Designing a nanobody against a bacterial PaaI family thioesterase

This site on a bacterial PaaI family thioesterase poses a mixed chemical problem. It combines hydrophobic side chains, a proline-rich loop with exposed backbone, and charges of both signs. A binder has to cover the nonpolar surface while replacing the water it strips from polar groups. All structures and binding effects described here are computed, and none has been measured.

Target sequence: MSLIPDSELSGYAKLIGYRLMRWEPDFAEIVLDLGPEHHNRGHVAHGGVLATLIDTACGFAGCWAPPGESRAAVTLSMTTQFLAPAKSGRLIATGRRVGGGRGVFFATAEIRDADGAVVARGEGVFRYRDSSNRP

Starting nanobody: QVQLVESGGGLVQAGGSLRLSCAASGFTSIFAHMYWYRQAPGKEREWVAAIALSSGETRYADSVKGRFTISRDNAKNTVYLQMNSLKPEDTAVYYCNVEIPDWSGDPPTYWGQGTQVTVSA

Computed backbone of the complex, before any changes:
Amino acid sequence: MSLIPDSELSGYAKLIGYRLMRWEPDFAEIVLDLGPEHHNRGHVAHGGVLATLIDTACGFAGCWAPPGESRAAVTLSMTTQFLAPAKSGRLIATGRRVGGGRGVFFATAEIRDADGAVVARGEGVFRYRDSSNRP
Amino acid sequence: QVQLVESGGGLVQAGGSLRLSCAASGFTSIFAHMYWYRQAPGKEREWVAAIALSSGETRYADSVKGRFTISRDNAKNTVYLQMNSLKPEDTAVYYCNVEIPDWSGDPPTYWGQGTQVTVSA
């Protein structure tokens, strides 16, 4: 089951259709069920959709916080390597925070199809935003 | 729409126990972080306990450590607060609160209506 109910998805998450499935320290799992709305003119997943999954998986992975704490970030830079086409079925993006400090973090992500084949991978640099602590 | 409903409050003698429930509705899969707060008359609302539903990690305010236990039943979309060894100073309206997962801004939060706990000397 996804961790965010459909009624509470951001507008962009609703538009693209991705869902957060796991969120753990330094780790996130995002899924997307591909449909025609995700295709380029060659009838495979648009590279922008794959880049969205890389960005989102990285962002969540770096922003997990224990209860009572809050982390948020903005993307400074990211790369995506497009390794195989994907036409249909579920894509699974896994993100991992792999380094950083109080101001910035580094994360990597990989997208696999339902058969386990790597469709894309990437990495990014993110800047933590100032946030109020929860009481 | 996300809704939270607390129940299980009541009147209990010092040293007694109560179990509060917080039932979530309007969704089937949200429990990234759940919190219990309480507000005594004339005081500001204070945090009591928290659970990170994805990991199961829990945290407690110092005033309740060792006496209160937060737990979950994801199949029922329900979080519990087991309150043992109750003291008169635990008298308050108890509220549950949920935080929607987010990484790019302030996460949306939702509050229940509260349930009264009264601990008599």

Residues are numbered sequentially along each chain, without an antibody numbering scheme. At the start, the binder's CDR1 lies by the target's N-terminus, and CDR2 meets the loop around target P67. In CDR3, binder W103 nestles among target D55, G59, F60, C63, A73 and F126. Each round edits the template, meaning the best design so far, and is compared with it.

1. The first edit is A to T at position 50, in CDR2, where the alanine rests against target P67. Predicted affinity decreases, and the starting design remains the template. The threonine keeps the P67 contact and adds a hydrogen bond to the backbone of target G68, so the contacts alone do not explain the loss. Perhaps the bond fails to repay the cost of fitting a branched, polar side chain here.

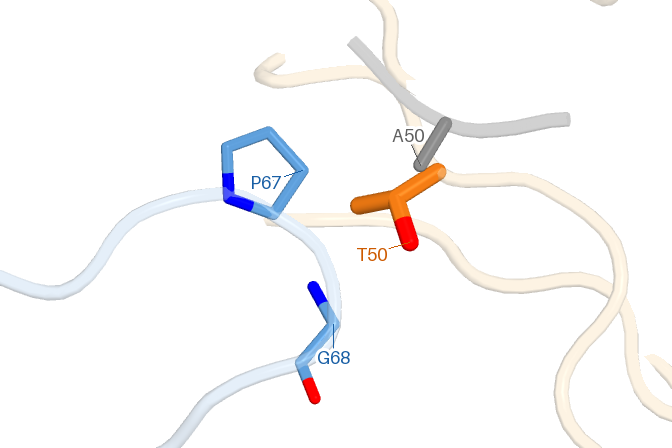
A to T at position 50 is shown beside target P67 and G68, with the old side chain gray, the new one orange and target residues blue. These views use one predicted model apiece and draw its polar contacts as dashes; the text follows the consensus of the predictions, so the two can differ.

2. This round pairs H to K at position 33, in CDR1, with A to Q at position 52, in CDR2. The histidine only grazes target A65, P66 and P67, while the alanine lies against P67. The pair is expected to enhance affinity, and both edits enter the template. Binder K33 hydrogen-bonds to the backbone of target A65, P66 and E69, and both new residues contact P67. Binder F31 also gains target L20 and M21. A flexible lysine with a charged tip plausibly suits the loop's carbonyl oxygens, though neither edit is tested alone.

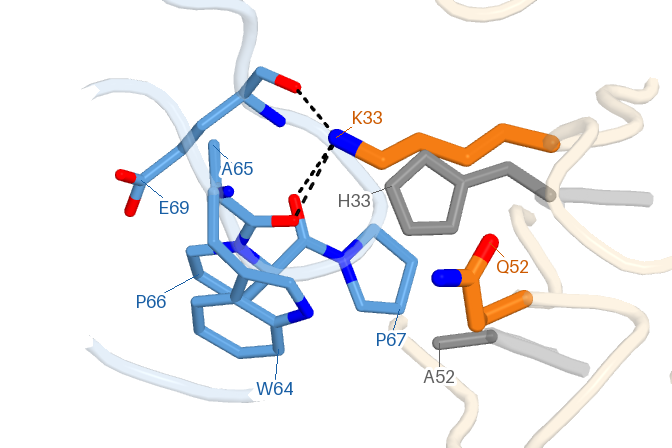
H to K at position 33 and A to Q at position 52 appear with target W64, A65, P66, P67 and E69.

3. The edits are K to R at position 33 and E to Q at position 99, in CDR3. The lysine bonds to the target loop's backbone, while the glutamate in this template only skims target E69, S70 and R134. The variant scores below the template and is dropped. The arginine lies against target W23 without the lysine's bonds, and the glutamine merely brushes target E69. Positive charge alone apparently does not preserve the loop contacts, but either edit could cause the decline.

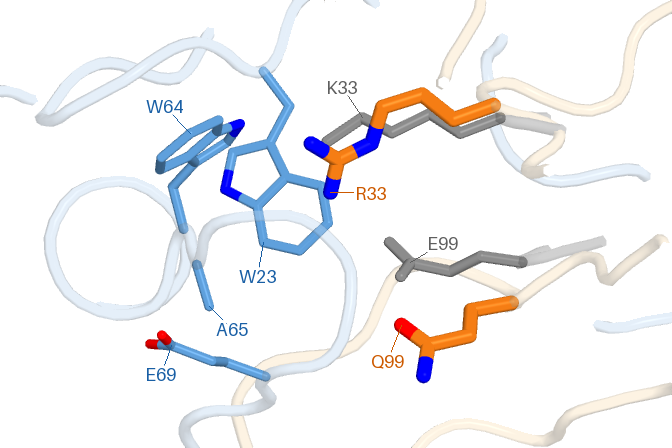
K to R at position 33 and E to Q at position 99 are shown near target W23, W64, A65 and E69, with the old binder laid onto the new pose.

4. This round combines K to Y at position 33 with two CDR3 edits, P to I at position 101 and D to P at position 106. The lysine holds the target loop, the proline contacts target I4 and W23, and the aspartate lightly touches target R129 and S132. Predicted affinity decreases sharply, so the template stays. Binder Y33 meets target W23, A65 and P67 but retains a backbone bond only to A65. Binder I101 keeps W23 and loses I4, and binder P106 finds no stable partner. Lost loop bonds, poorer packing and altered CDR3 geometry may all contribute.

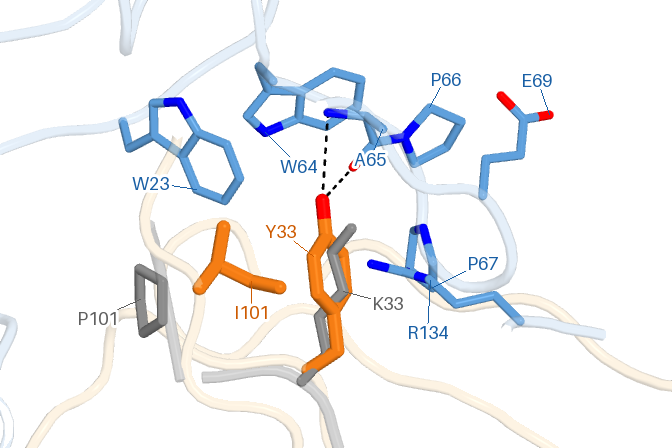
K to Y at position 33 and P to I at position 101 are drawn with target W23, the W64 to P67 stretch, E69 and R134.

5. Next come S to G at position 29, in CDR1, and P to T at position 101. Both original residues touch target I4, and the proline also meets target W23. The predicted effect is strongly negative, and neither edit is kept. The glycine makes no lasting contact and the threonine retains only W23, so both let go of I4. Each edit also allows more backbone motion, which could make these loops costlier to order on binding.

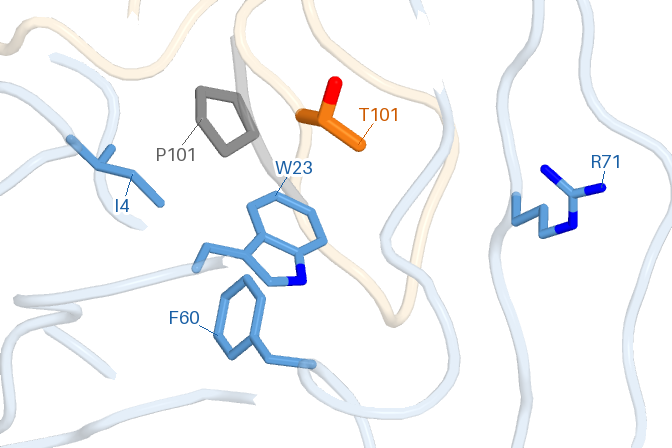
P to T at position 101 is shown among target I4, W23, F60 and R71.

6. The edit is Y to F at position 35, in CDR1. The tyrosine sits against target G68 and hydrogen-bonds to its backbone. The change is predicted to destabilize the complex, so the tyrosine stays. Phenylalanine cannot make the bond and scarcely reaches G68. Since the two residues differ only by a hydroxyl, that group probably helps secure the binder to this loop.

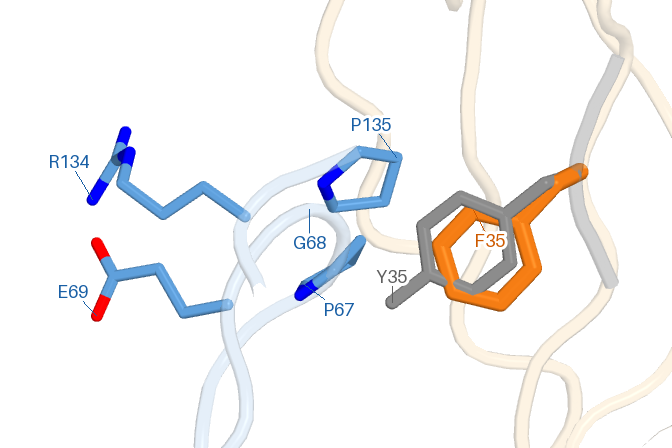
Y to F at position 35 appears beside target P67, G68, E69, R134 and P135.

7. Both edits fall in CDR1: F to I at position 31 and K to N at position 33. The phenylalanine spreads over target L3, L20, M21, R22 and W23, and the lysine bonds to the loop backbone. The design scores below the template, which is unchanged. The isoleucine covers target L3, I4 and W23, while the asparagine only brushes target P67 and E69. New bonds elsewhere, including a salt bridge from binder D106 to target R129, do not compensate. Asparagine may be too short for the lysine's role, although the lost aromatic ring could matter too.

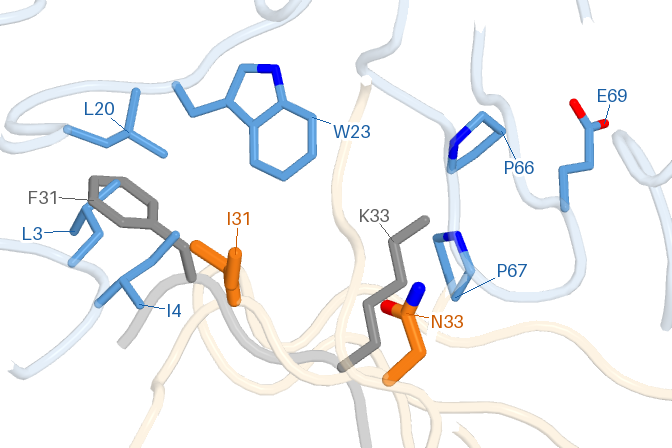
F to I at position 31 and K to N at position 33 are shown with target L3, I4, L20, W23, P66, P67 and E69.

8. This round makes A to G at position 32, in CDR1, with S to N at position 55 and T to I at position 58, both in CDR2. The alanine and serine have no consistent target contact, and the threonine grazes target P67. Predicted affinity increases, and all three edits are carried forward. Binder N55 now rests on target W64, while binder G32 and I58 engage the target no more than their predecessors. Framework residue W47 gains packing and a backbone hydrogen bond with target R134, though binder F31 leaves target L20 and M21. The benefit may come from the new contacts or a shifted fit, and cannot be assigned to one edit.

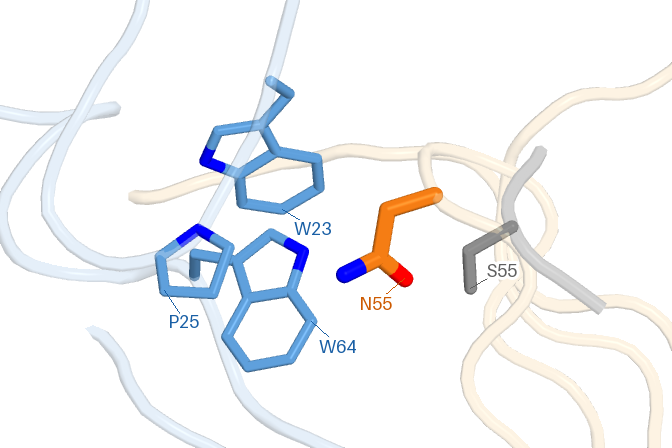
S to N at position 55 is drawn near target W23, P25 and W64.

9. E to Q at position 99 is now tried alone. In the current template, the glutamate forms a salt bridge with target R134. The edit is expected to reduce affinity and is discarded. The glutamine has no persistent partner, and binder Y35 and Y37 lose contacts with R134 as well. Glutamine is about the same size but neutral, which suggests that the negative charge helps hold the target's arginine in place.

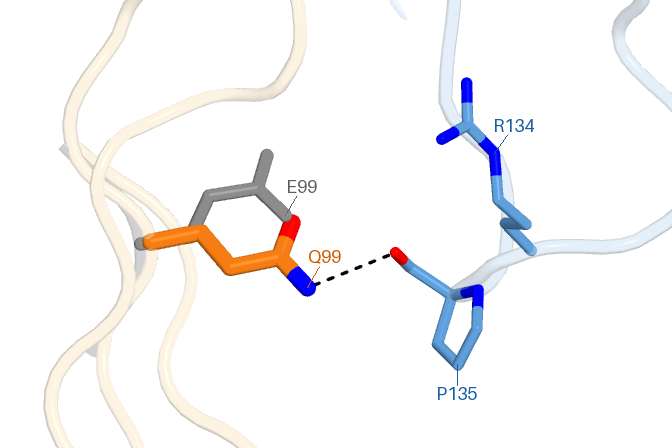
E to Q at position 99 is shown with target R134 and P135.

10. The edit is M to I at position 34, a CDR1 residue with no regular target contact. The predicted effect is positive, and the isoleucine joins the template. It makes no regular contact either, and binder K33 even loses its packing against target A65, so the contacts do not explain the gain. This position usually faces into the nanobody's core, where isoleucine might support the neighbouring K33 and Y35 differently.

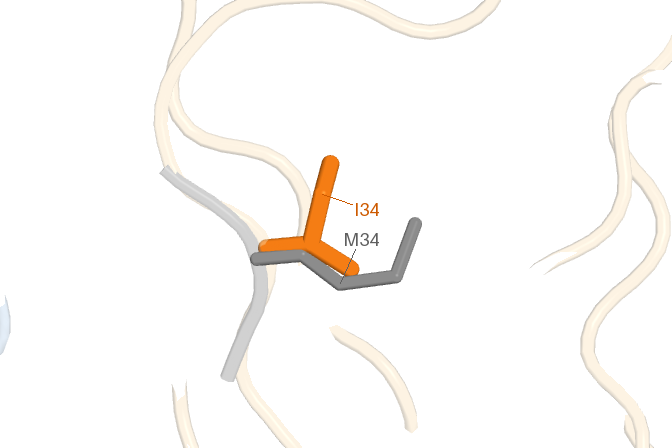
M to I at position 34 is shown with no target residue close enough to be drawn.

11. This round tests P to V at position 101, where the proline contacts target I4 and W23. Predicted affinity decreases, and the proline is retained. Valine keeps W23 but loses I4, just as isoleucine and threonine do in rounds 4 and 5. Binder Y37 and W47 also give up bonds to target R134. With the edit isolated, hydrophobicity alone looks insufficient here. Proline's ring probably supplies both the fit and a useful constraint on CDR3.

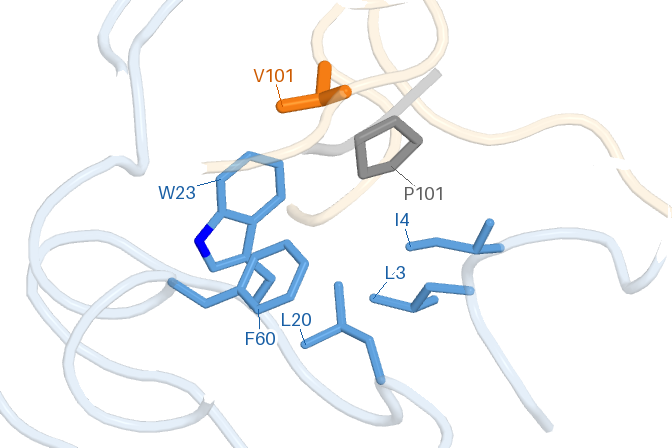
P to V at position 101 appears among target L3, I4, L20, W23 and F60.

12. The edit is Y to T at position 110, in CDR3. The tyrosine lies against target E8 and hydrogen-bonds to it. The variant scores far below the template and is set aside. Threonine makes no stable target contact, and binder Y35 and Y37 lose contacts with target R134. Threonine has a hydroxyl but much less reach and surface, so this round cannot distinguish the lost bond from the lost packing.

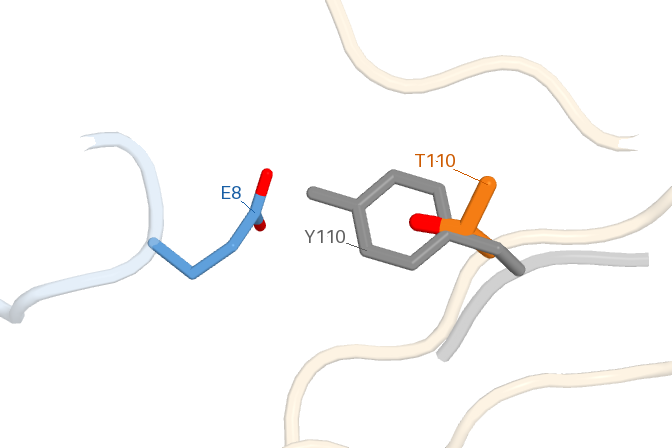
Y to T at position 110 is shown next to target E8.

13. Here the edit is P to I at position 108, a CDR3 residue that only skims target E8. It is predicted to destabilize the complex, and the template is kept. Isoleucine touches E8 just as lightly. Elsewhere, binder F31 trades target P5 for I4 and W23, and binder Y35 and Y37 lose contacts with target R134. With so little direct contact, the proline may serve mainly to shape CDR3.

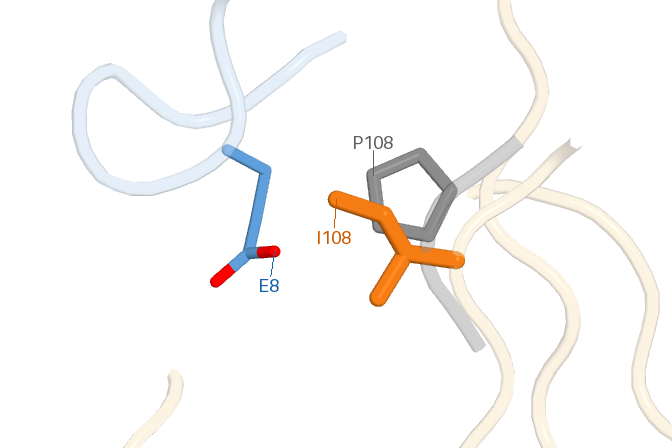
P to I at position 108 is drawn with target E8.

14. This round combines N to S at position 55, restoring the starting residue, with I to V at position 100, in CDR3. The asparagine rests on target W64 and the isoleucine on target E8. The pair is expected to reduce affinity, so neither edit is adopted. Serine only grazes W64, valine still contacts E8, and binder Y35 and Y37 again lose contacts with target R134. Both side chains shrink, so looser packing is a plausible cause, but their shares cannot be separated.

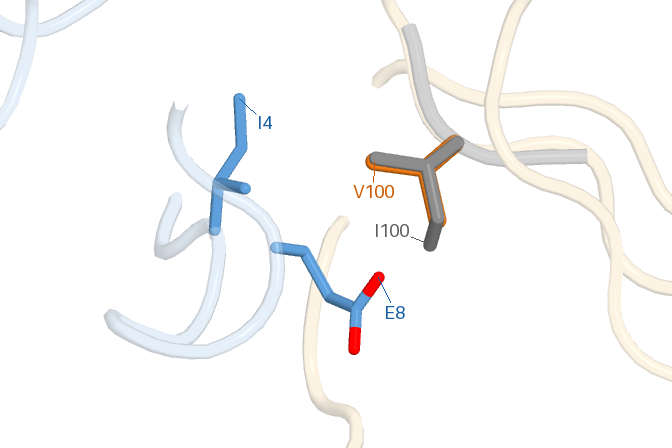
I to V at position 100 appears beside target I4 and E8.

15. The edit is Y to F at position 110, removing the hydroxyl from the tyrosine that covers and bonds to target E8. Predicted affinity is essentially unchanged, and the template keeps its tyrosine. Phenylalanine still lies against E8 without the bond, while binder I100 picks up target I4 and P5. Set against round 12, this suggests that the ring matters more than the hydroxyl. The same edit is costly at position 35, so a hydroxyl's value appears to depend on its setting.

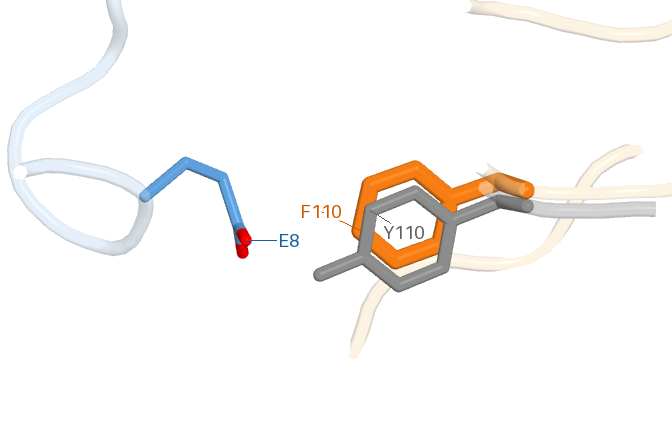
Y to F at position 110 is shown against target E8.

16. The edit is Y to H at position 110, again replacing the tyrosine that packs and hydrogen-bonds with target E8. The variant scores about level with the template, which stays in place. Histidine preserves both kinds of contact with E8. Its smaller, more polar ring apparently suffices, consistent with a preference for a flat aromatic side chain here.

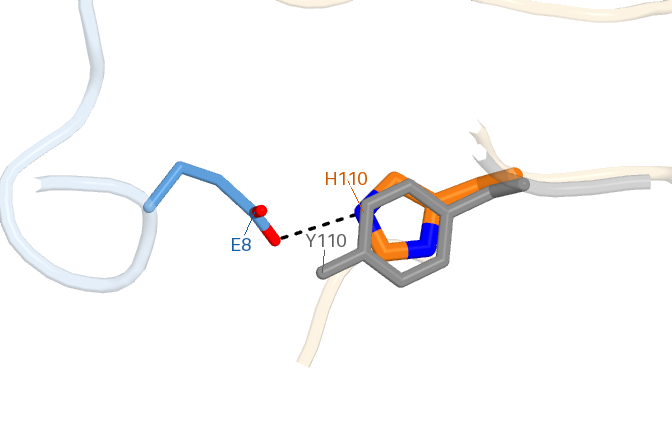
Y to H at position 110 is drawn beside target E8.

The best design overall is the template from round 10, which carries G32, K33, I34, Q52, N55 and I58. It scores far above the starting nanobody, and its interface is predicted with confidence.

Final nanobody: QVQLVESGGGLVQAGGSLRLSCAASGFTSIFGKIYWYRQAPGKEREWVAAIQLSNGEIRYADSVKGRFTISRDNAKNTVYLQMNSLKPEDTAVYYCNVEIPDWSGDPPTYWGQGTQVTVSA

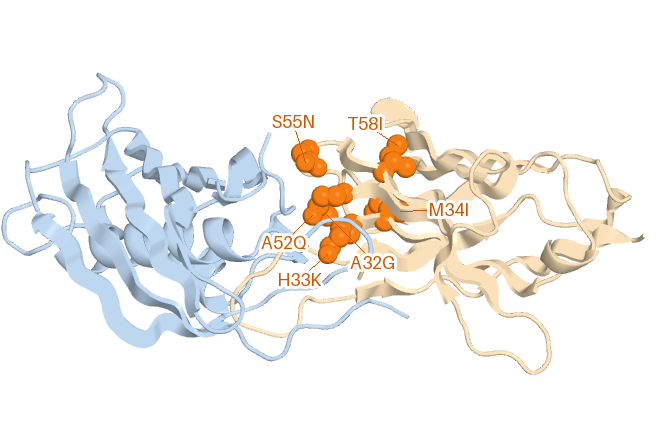
The whole final complex is shown with the target pale blue, the binder pale orange and the side chains that differ from the start as orange spheres.

Along the target's W64 to E69 loop, the predictions favor side chains that can hydrogen-bond to backbone. Binder K33 bonds to target E69, binder Y35 to target G68, and binder Q52 to target A65, while binder N55 covers target W64. Binder R59 adds a salt bridge to target E69. Target R134 favors a negative charge at binder position 99, accompanied by binder Y35, Y37, W47 and N97.

Elsewhere the predictions mainly favor shape: proline at binder position 101 against target I4 and W23, proline at binder position 108, and an aromatic ring at binder position 110 against target E8. Binder W103 packs around target F60 and F126 in both the starting and final designs, but is never edited, so its contribution is untested. Isoleucine is favored over methionine at binder position 34, despite making no steady contact.

The predictions argue against removing the binder's Y35 hydroxyl or E99 charge, replacing either of those prolines with a branched residue, and placing threonine at binder position 50 or 110. Every replacement of binder K33 also belongs to a lower-scoring design, though always alongside other edits, so keeping that lysine is the cautious choice.